# Mutational analysis of a minibinder against a PepSY-like protein

The target is a beta-lactamase-inhibitor-like PepSY-like domain-containing protein from Gammaproteobacteria.

Target sequence: MHKLLLSLCLIFLSISANAEKIGKEGIPTTIMDQIYKKHPNALDFAAEKKSHFAQELLKIYYKEGEEKFVDYYRTDGHFFVSGLIIAADDMMFTDSKEKLKADFKDYHVKQAVLVVNPNGAGEEFDVVLETGGKSWNVLIDKKGNLEKTEVE

Starting binder sequence: MEESAEEIKEKEKFDRLEELLEKLLELFDSGEYPDFPEEIEELIEEMEENRPPGAEVLADYLSGIQKARENKNDAKGKKYLKIFLQFIRILKQQ

The predicted pose of the binder on its target:
């Protein structure tokens, strides 16, 4: 019984890395101050941990007016990049849809983020998709190359 | 920190582009689909030649807007224009 409860907690923690939402109260104050400075009327905060760009990031969702934003912060509180949540059908790199179809059959896009990197090298889509009962994190660069990581 | 003359000029181009796109979006919201102002195409061409951050994405969404107009797909054209405008706004904040 106790081993099953511990196993369930470990499984839940693993699964929570994919579906876990961190509320506004779990977002560091220094990050919240930075967001409010740029977006004084930001609402509906949620966050999740994400390993991306060879580092651990905090992916923070919020709204201002009717617009939905996502910011990526380093765990030490430094800003990394911003993104726009878009519909899957609105991803507009010439080859992105073709490359997804080539690598994933019968997939469903759960989320698409257009990543805005001021250095130009990181203009890309951060995608969460589902196929065959498994979820994938997929990074699509501006050349259409895919970096894929199975979540579960 | 002092901005260079080049940085000031580039910021002014983004500001002008944002203004023109906001006006175009208002027309799309009203159901009008005017020709792109020549100034928008000139600004985008200058951005592409200088390869600023986001230039390839901007070109893709511009092409998508123009294609949506040709196909009379008002909803898609409006979506792409809105994405294009918000991309510009984020670039300006960075």

All structures and binding effects are computational predictions, with no experimental measurements behind them.

## Round 1: Lys76Asn/Lys79Arg

In the binder's fourth helix, Lys76 has no steady target contact and Lys79 only grazes target Asp90. Predicted engagement is reduced relative to the reference, the best design so far, which remains the starting binder. Arg79 forms a salt bridge with Asp90 and Asn76 stays free, but binder Tyr61 loses target Leu114. That loss may outweigh the new charge pair.

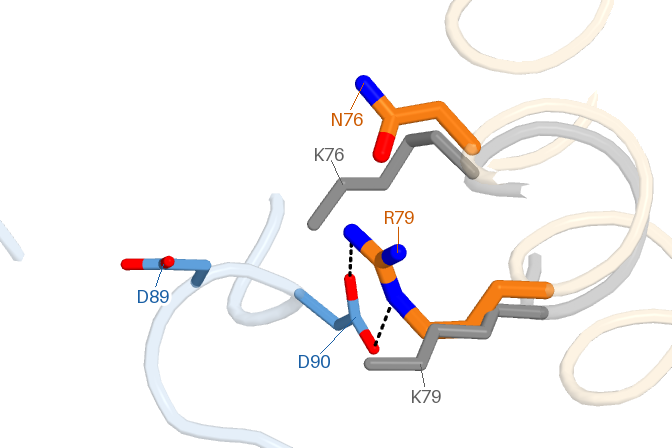
Lys76Asn/Lys79Arg near target Asp89 and Asp90, with old side chains gray, new ones orange and target residues blue. The close-ups each come from a single predicted structure, whose polar contacts are dashed; the description keeps to bonds found in a majority of the models.

## Round 2: Tyr61Lys/Leu81Val

Binder Tyr61, in helix 3, hydrogen-bonds to the backbone of target Asp90 and lies against Met92 and Leu114, while binder Leu81 has no steady contact. The pair is predicted to impair binding and is dropped. Lys61 reaches only target Phe93, and Val81 remains uninvolved. Losing the tyrosine's ring and hydroxyl is a plausible cause, though Val81 could disturb the binder's own packing.

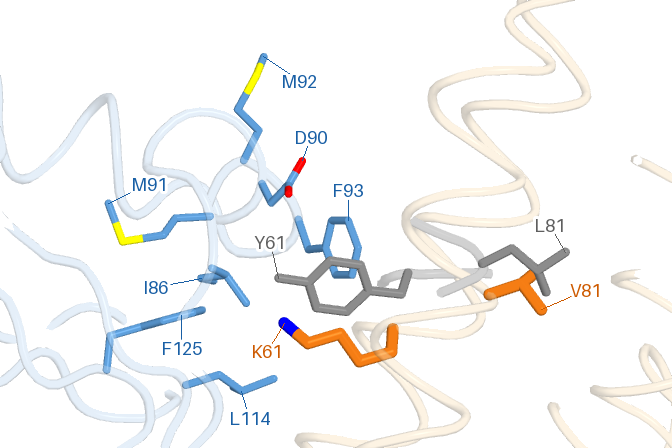
Tyr61Lys/Leu81Val with target Asp90, Met92, Phe93 and Leu114.

## Round 3: Asp60Lys

This mutation reverses the charge of a helix 3 residue resting on target Phe93. The prediction is essentially unchanged, and Asp60 stays. Lysine keeps that contact and adds a salt bridge to target Glu123, while binder Ile90 loses target Leu84. Exposed salt bridges often yield little, since water already solvates both charges.

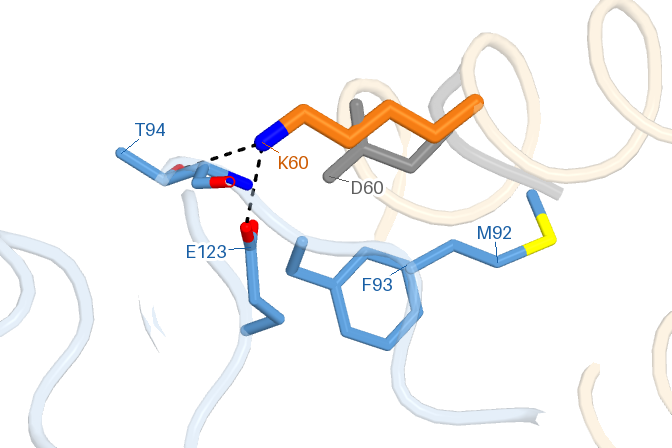
Asp60Lys with target Phe93 and Glu123.

## Round 4: Val57Tyr/Lys76Met

Binder Val57 sits in helix 3 against target Leu114, and Lys76 lacks a stable partner. The computed verdict is strongly detrimental, and neither mutation is kept. The variant cannot be placed on the target with confidence, so its contacts are unknown. A rigid aromatic ring may not fit the valine's space, but Met76 cannot be excluded as a cause.

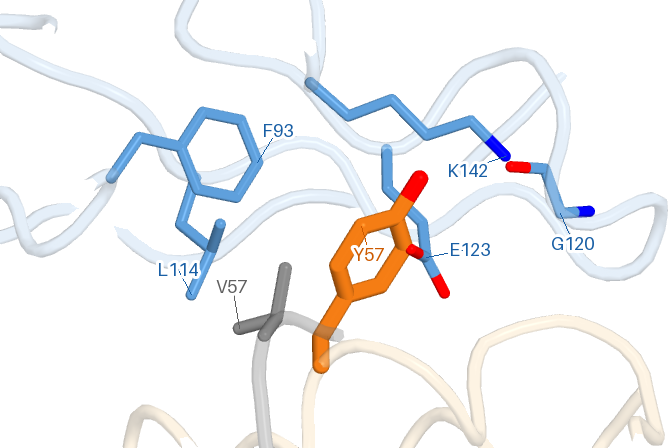
Val57Tyr, laid onto the earlier pose, near target Leu114, Glu123 and Lys142.

## Round 5: Lys11Arg/Pro53Asn

Binder Lys11 in helix 1 makes no steady contact, whereas Pro53 in helix 3 touches target Pro118. The pair seems to help predicted binding and becomes the reference. Asn53 meets target Gly122, binder Glu56 gains target Lys142, and binder Phe87 gains target Glu123, although Tyr61 loses Leu114. Removing proline may let helix 3 settle against the target loop. Arg11 stays clear of the target, but its share is not isolated.

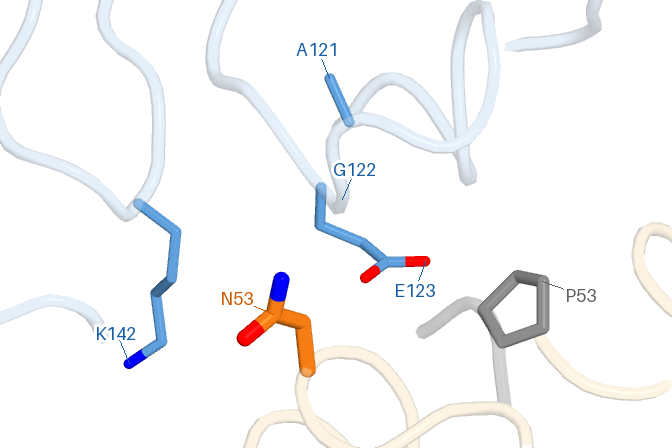
Pro53Asn near target Gly122, Glu123 and Lys142, with the old binder laid onto the new pose.

## Round 6: Asp60Lys

The charge reversal recurs in the new reference, where binder Asp60 only brushes target Met92 and Phe93. Modelled engagement falls, and the mutation is discarded. Lys60 touches Phe93 without a salt bridge. The binder loses its Gly54 backbone hydrogen bond to target Glu123, along with contacts to target Lys142 and Val116. The effect of lysine here appears to depend on how the helix is seated.

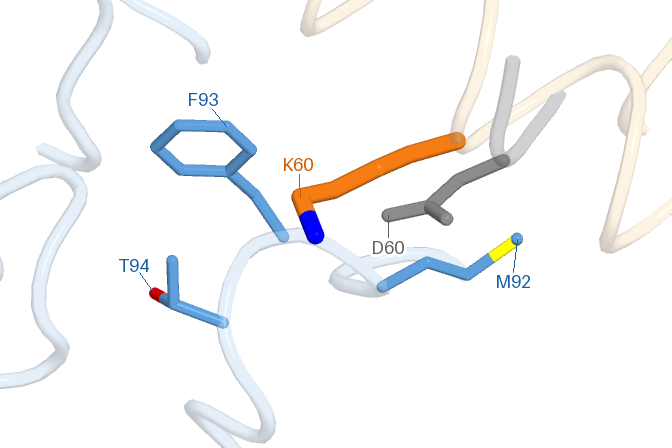
Asp60Lys with target Met92, Phe93 and Thr94.

## Round 7: Gln86Pro/Phe87Trp

In helix 4, binder Gln86 touches target Leu84, and Phe87 covers target Leu114, Val116 and Glu123. The combination is expected to weaken binding and is set aside. Pro86 adds target Glu67 and Trp87 adds Leu84, but hydrogen bonds from binder Gly54 and Gln94 disappear. Proline may strain the helix, or tryptophan may crowd the interface.

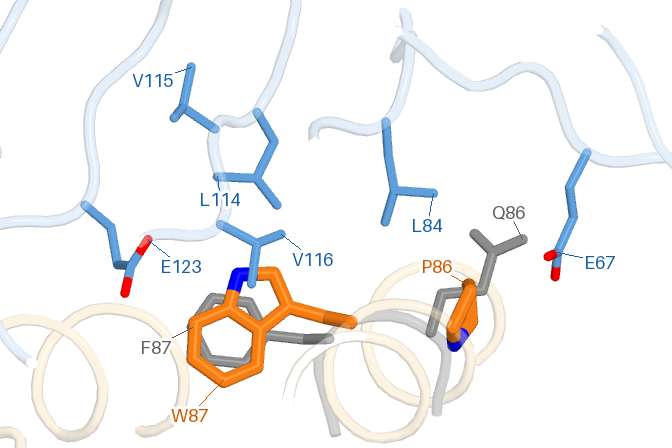
Gln86Pro/Phe87Trp with target Glu67, Leu84, Leu114 and Val116.

## Round 8: Gln86Tyr

Binder Gln86, still against target Leu84, now changes alone. The model shows no clear change, so the reference stands. Tyr86 spreads over target Phe69, Gly83, Leu84 and Val116 and hydrogen-bonds to the Gly83 backbone. The binder shifts, however, and its Asn53, Val57 and Ile83 each lose a contact while new polar links form. Gains and losses probably cancel.

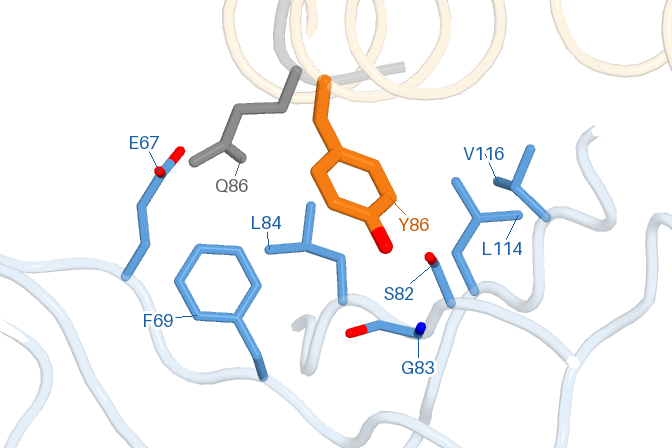
Gln86Tyr with target Phe69, Gly83, Leu84 and Val116.

## Round 9: Phe87Met/Gln94Leu

Binder Phe87 covers target Leu114, Val116 and Glu123, and the terminal Gln94 touches target Phe79 and hydrogen-bonds to the Val116 backbone. The pair proves detrimental in the prediction and is not retained. Met87 keeps only Leu114, and Leu94 keeps Phe79 without the hydrogen bond. Both mutations loosen the hold on Val116, so either could be responsible.

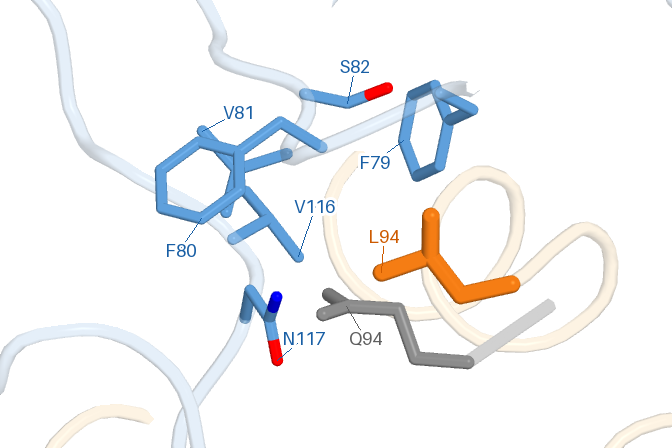
Gln94Leu with target Phe79 and Val116.

## Round 10: Gly54Pro/Glu56Ile

Early in helix 3, the backbone of binder Gly54 bonds to target Glu123, and Glu56 leans on target Lys142. These mutations seem not to matter for predicted binding and are left behind. Proline has no amide hydrogen to donate, and it only skims target Asn117 and Pro118. Ile56 keeps Lys142, and a new bond from binder Asn53 to the target Gly120 backbone may compensate.

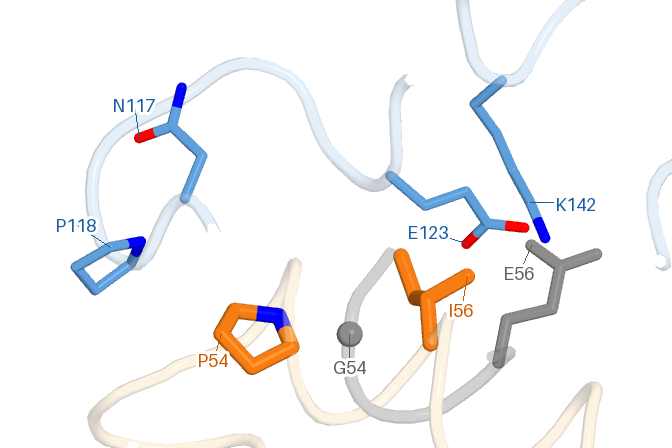
Gly54Pro/Glu56Ile with target Asn117, Pro118, Glu123 and Lys142.

## Round 11: Ile90Ser

Binder Ile90, late in helix 4, lies over target Ser82, Leu84 and Val116. Computed engagement is comparable to the reference, which keeps isoleucine. Ser90 retains only Val116. The lost contacts do not explain so mild a response, which suggests that bulk is dispensable here.

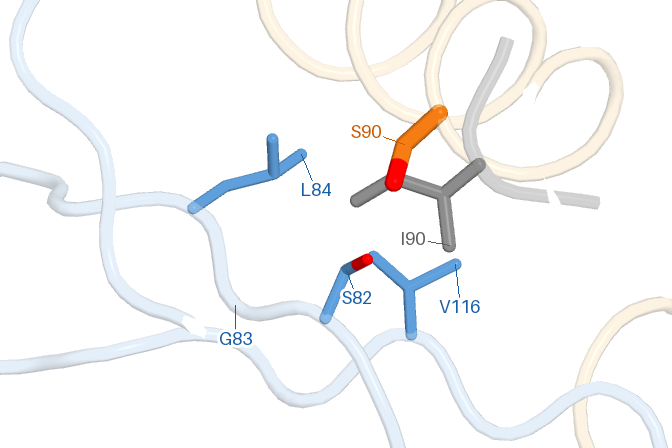
Ile90Ser with target Ser82, Leu84 and Val116.

## Round 12: Glu56Phe/Lys79Ile

Binder Glu56 touches target Lys142, and binder Lys79 now forms a salt bridge with target Asp90. The pair hardly moves predicted binding and is not adopted. Phe56 finds no steady partner, while Ile79 touches Asp90 without charge pairing. The binder takes a different pose, so this says little about the value of the original contacts.

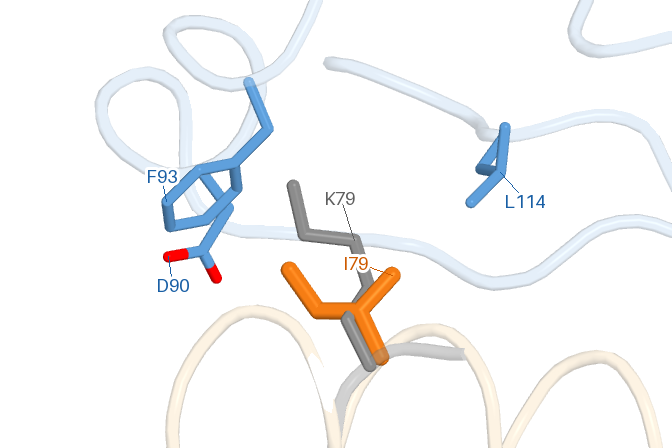
Lys79Ile with target Asp90, Phe93 and Leu114, with the old binder laid onto the new pose.

## Round 13: Ile83Val/Ile90Leu

Along helix 4, binder Ile83 meets target Leu84, Ile86 and Asp90, and binder Ile90 meets target Ser82, Leu84 and Val116. The model regresses, and both isoleucines stay. Val83 holds only Ile86, whereas Leu90 keeps its partners and adds target Gly83. Since position 90 tolerates serine, the shortened residue 83 is the likelier cause.

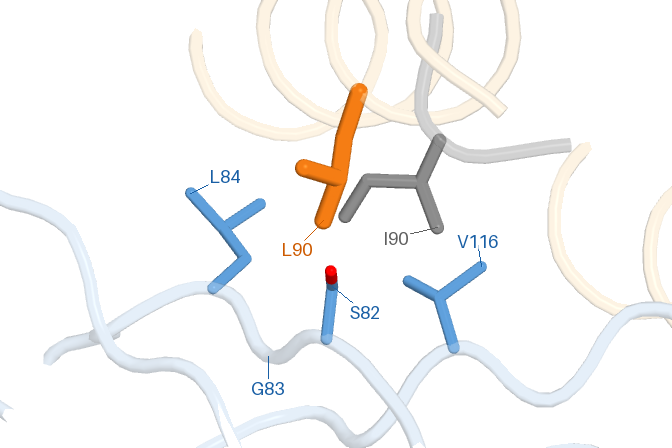
Ile90Leu with target Ser82, Gly83, Leu84 and Val116.

## Round 14: Tyr61Asp/Ile90Ala

Binder Tyr61 bonds to the target Asp90 backbone and touches Met92, while binder Ile90 again covers target Ser82, Leu84 and Val116. The predicted effect is severely detrimental, and the reference is unchanged. The pose shifts, Asp61 lies near the like-charged target Glu123, and helix 3 loses several contacts. Ala90 touches target Val116 and Pro118. Given the tolerance for Ser90, repulsion and the missing tyrosine probably dominate.

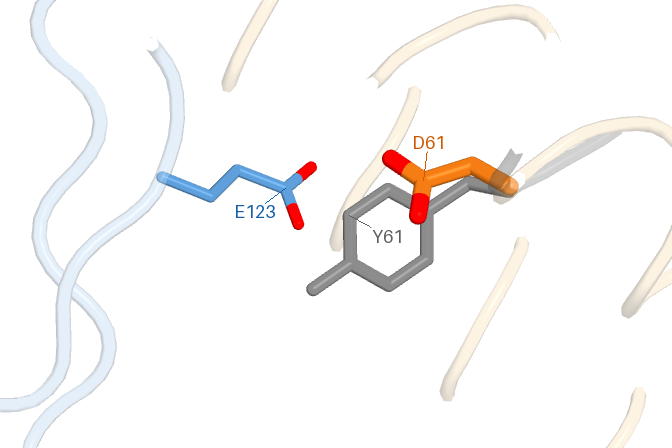
Tyr61Asp near target Glu123, with the old binder laid onto the new pose.

## Round 15: Gly54Tyr/Glu56Trp

Two aromatics replace binder Gly54, which bonds to target Glu123, and Glu56, which touches target Lys142. They seem to hurt predicted binding and are dropped. Tyr54 meets target Pro118 without the backbone bond, Trp56 keeps Lys142, and binder Asp60 comes close to the like-charged Glu123. Because the Pro54 variant tolerates losing that bond, bulk that displaces the helix is a better explanation.

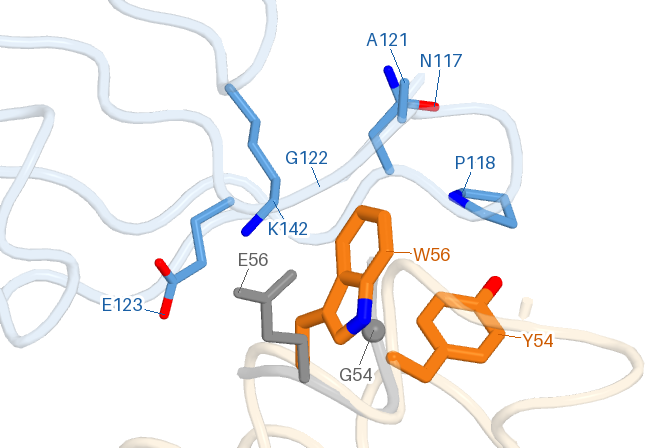
Gly54Tyr/Glu56Trp with target Pro118, Glu123 and Lys142.

## Round 16: Gln86Leu

Binder Gln86, in contact with target Leu84, becomes aliphatic. Predicted engagement improves, and this variant becomes the reference. Leu86 lies against target Glu67 and Leu84. Nearby, binder Lys82 forms a salt bridge with Glu67, binder Ile90 trades Leu84 for target Phe69, and binder Gln93 reaches target Lys38. Leucine probably supplies nonpolar packing without proline's helix strain or tyrosine's bulk.

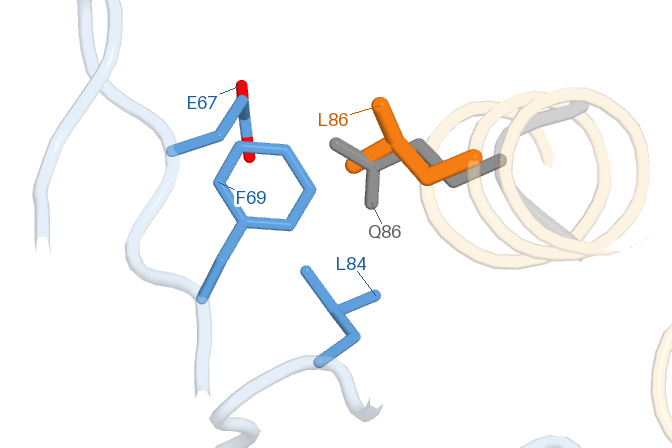
Gln86Leu with target Glu67, Phe69 and Leu84.

## Round 17: Val57Met/Asp60Asn

In helix 3, binder Val57 touches target Leu114 and Lys142, and Asp60 now forms a salt bridge with Lys142. The pair is predicted to strengthen binding and is carried forward. Met57 keeps both partners and extends to target Glu123 and Phe125. Asn60 exchanges the salt bridge for packing and a backbone hydrogen bond with target Met92, and binder Tyr61 regains Leu114. Flexible methionine may fill space that tyrosine cannot, though the two mutations' contributions are not separated.

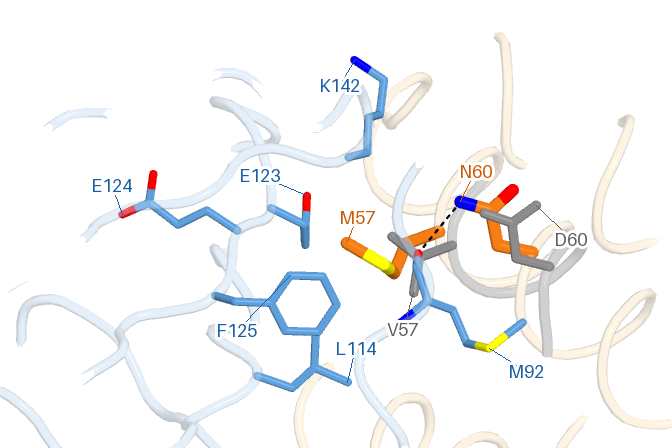
Val57Met/Asp60Asn with target Met92, Leu114, Phe125 and Lys142.

## Round 18: Gly54Val/Lys79Arg

Binder Gly54 bonds through its backbone to target Glu123, and binder Lys79 pairs with target Asp90. The prediction falls behind the reference, and neither mutation is kept. Arg79 preserves the salt bridge, but Val54 only grazes target Asn117 and Gly120, and binder residues 54, 57 and 87 all lose Glu123. Branched valine may unseat the helix, although Arg79 also appears in the weaker prediction of round 1.

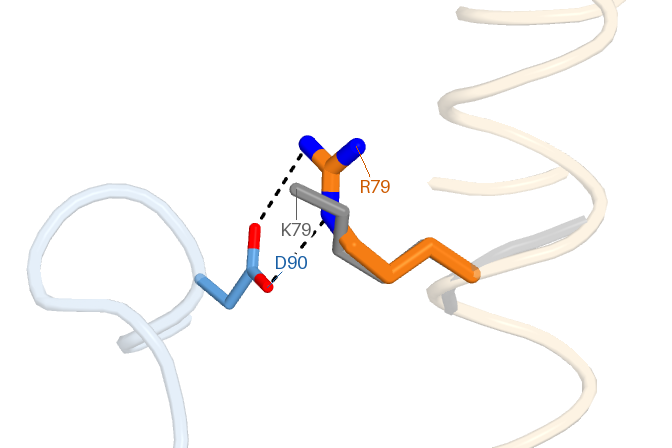
Lys79Arg with target Asp90.

## The resulting design

The best design is that of round 17, carrying Lys11Arg/Pro53Asn/Val57Met/Asp60Asn/Gln86Leu. It has a confidently modelled interface and is predicted to bind far better than the starting binder.

Final binder sequence: MEESAEEIKEREKFDRLEELLEKLLELFDSGEYPDFPEEIEELIEEMEENRPNGAEMLANYLSGIQKARENKNDAKGKKYLKIFLLFIRILKQQ

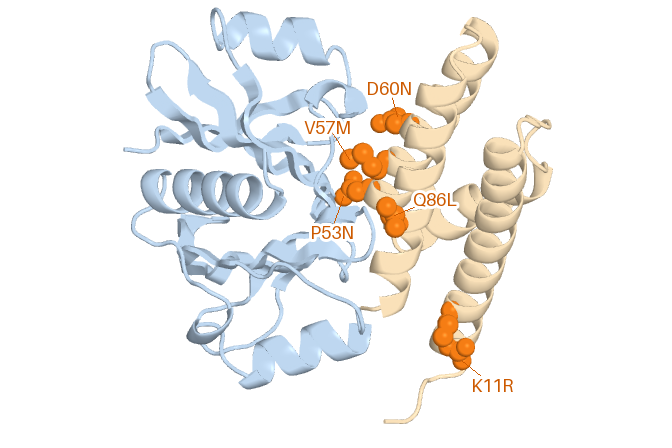
The final complex, with the target pale blue, the binder pale orange and side chains that differ from the start as orange spheres.

## What the target favors

The predictions favor nonpolar packing from helices 3 and 4 over target Leu84, Met92, Leu114 and Val116. On the binder, this means flexible methionine at 57, tyrosine at 61, isoleucine at 83, leucine at 86 and phenylalanine at 87. Position 90 is more forgiving.

Around this patch, the favored design uses binder Asn60, Tyr61 and Gln94 to hydrogen-bond to the target backbone. Binder Asn53 and Gly54 meet the target's Gly122 and Glu123, and binder Lys79 and Lys82 pair with target Asp90 and Glu67.

The models argue against charge at binder position 61, lysine at 60, tyrosine or valine at 54, tyrosine at 57, proline at 86, and smaller side chains at 83 or 87. Most of these warnings rest on paired mutations and remain tentative. An added salt bridge or a broader contact is not in itself enough to improve predicted binding.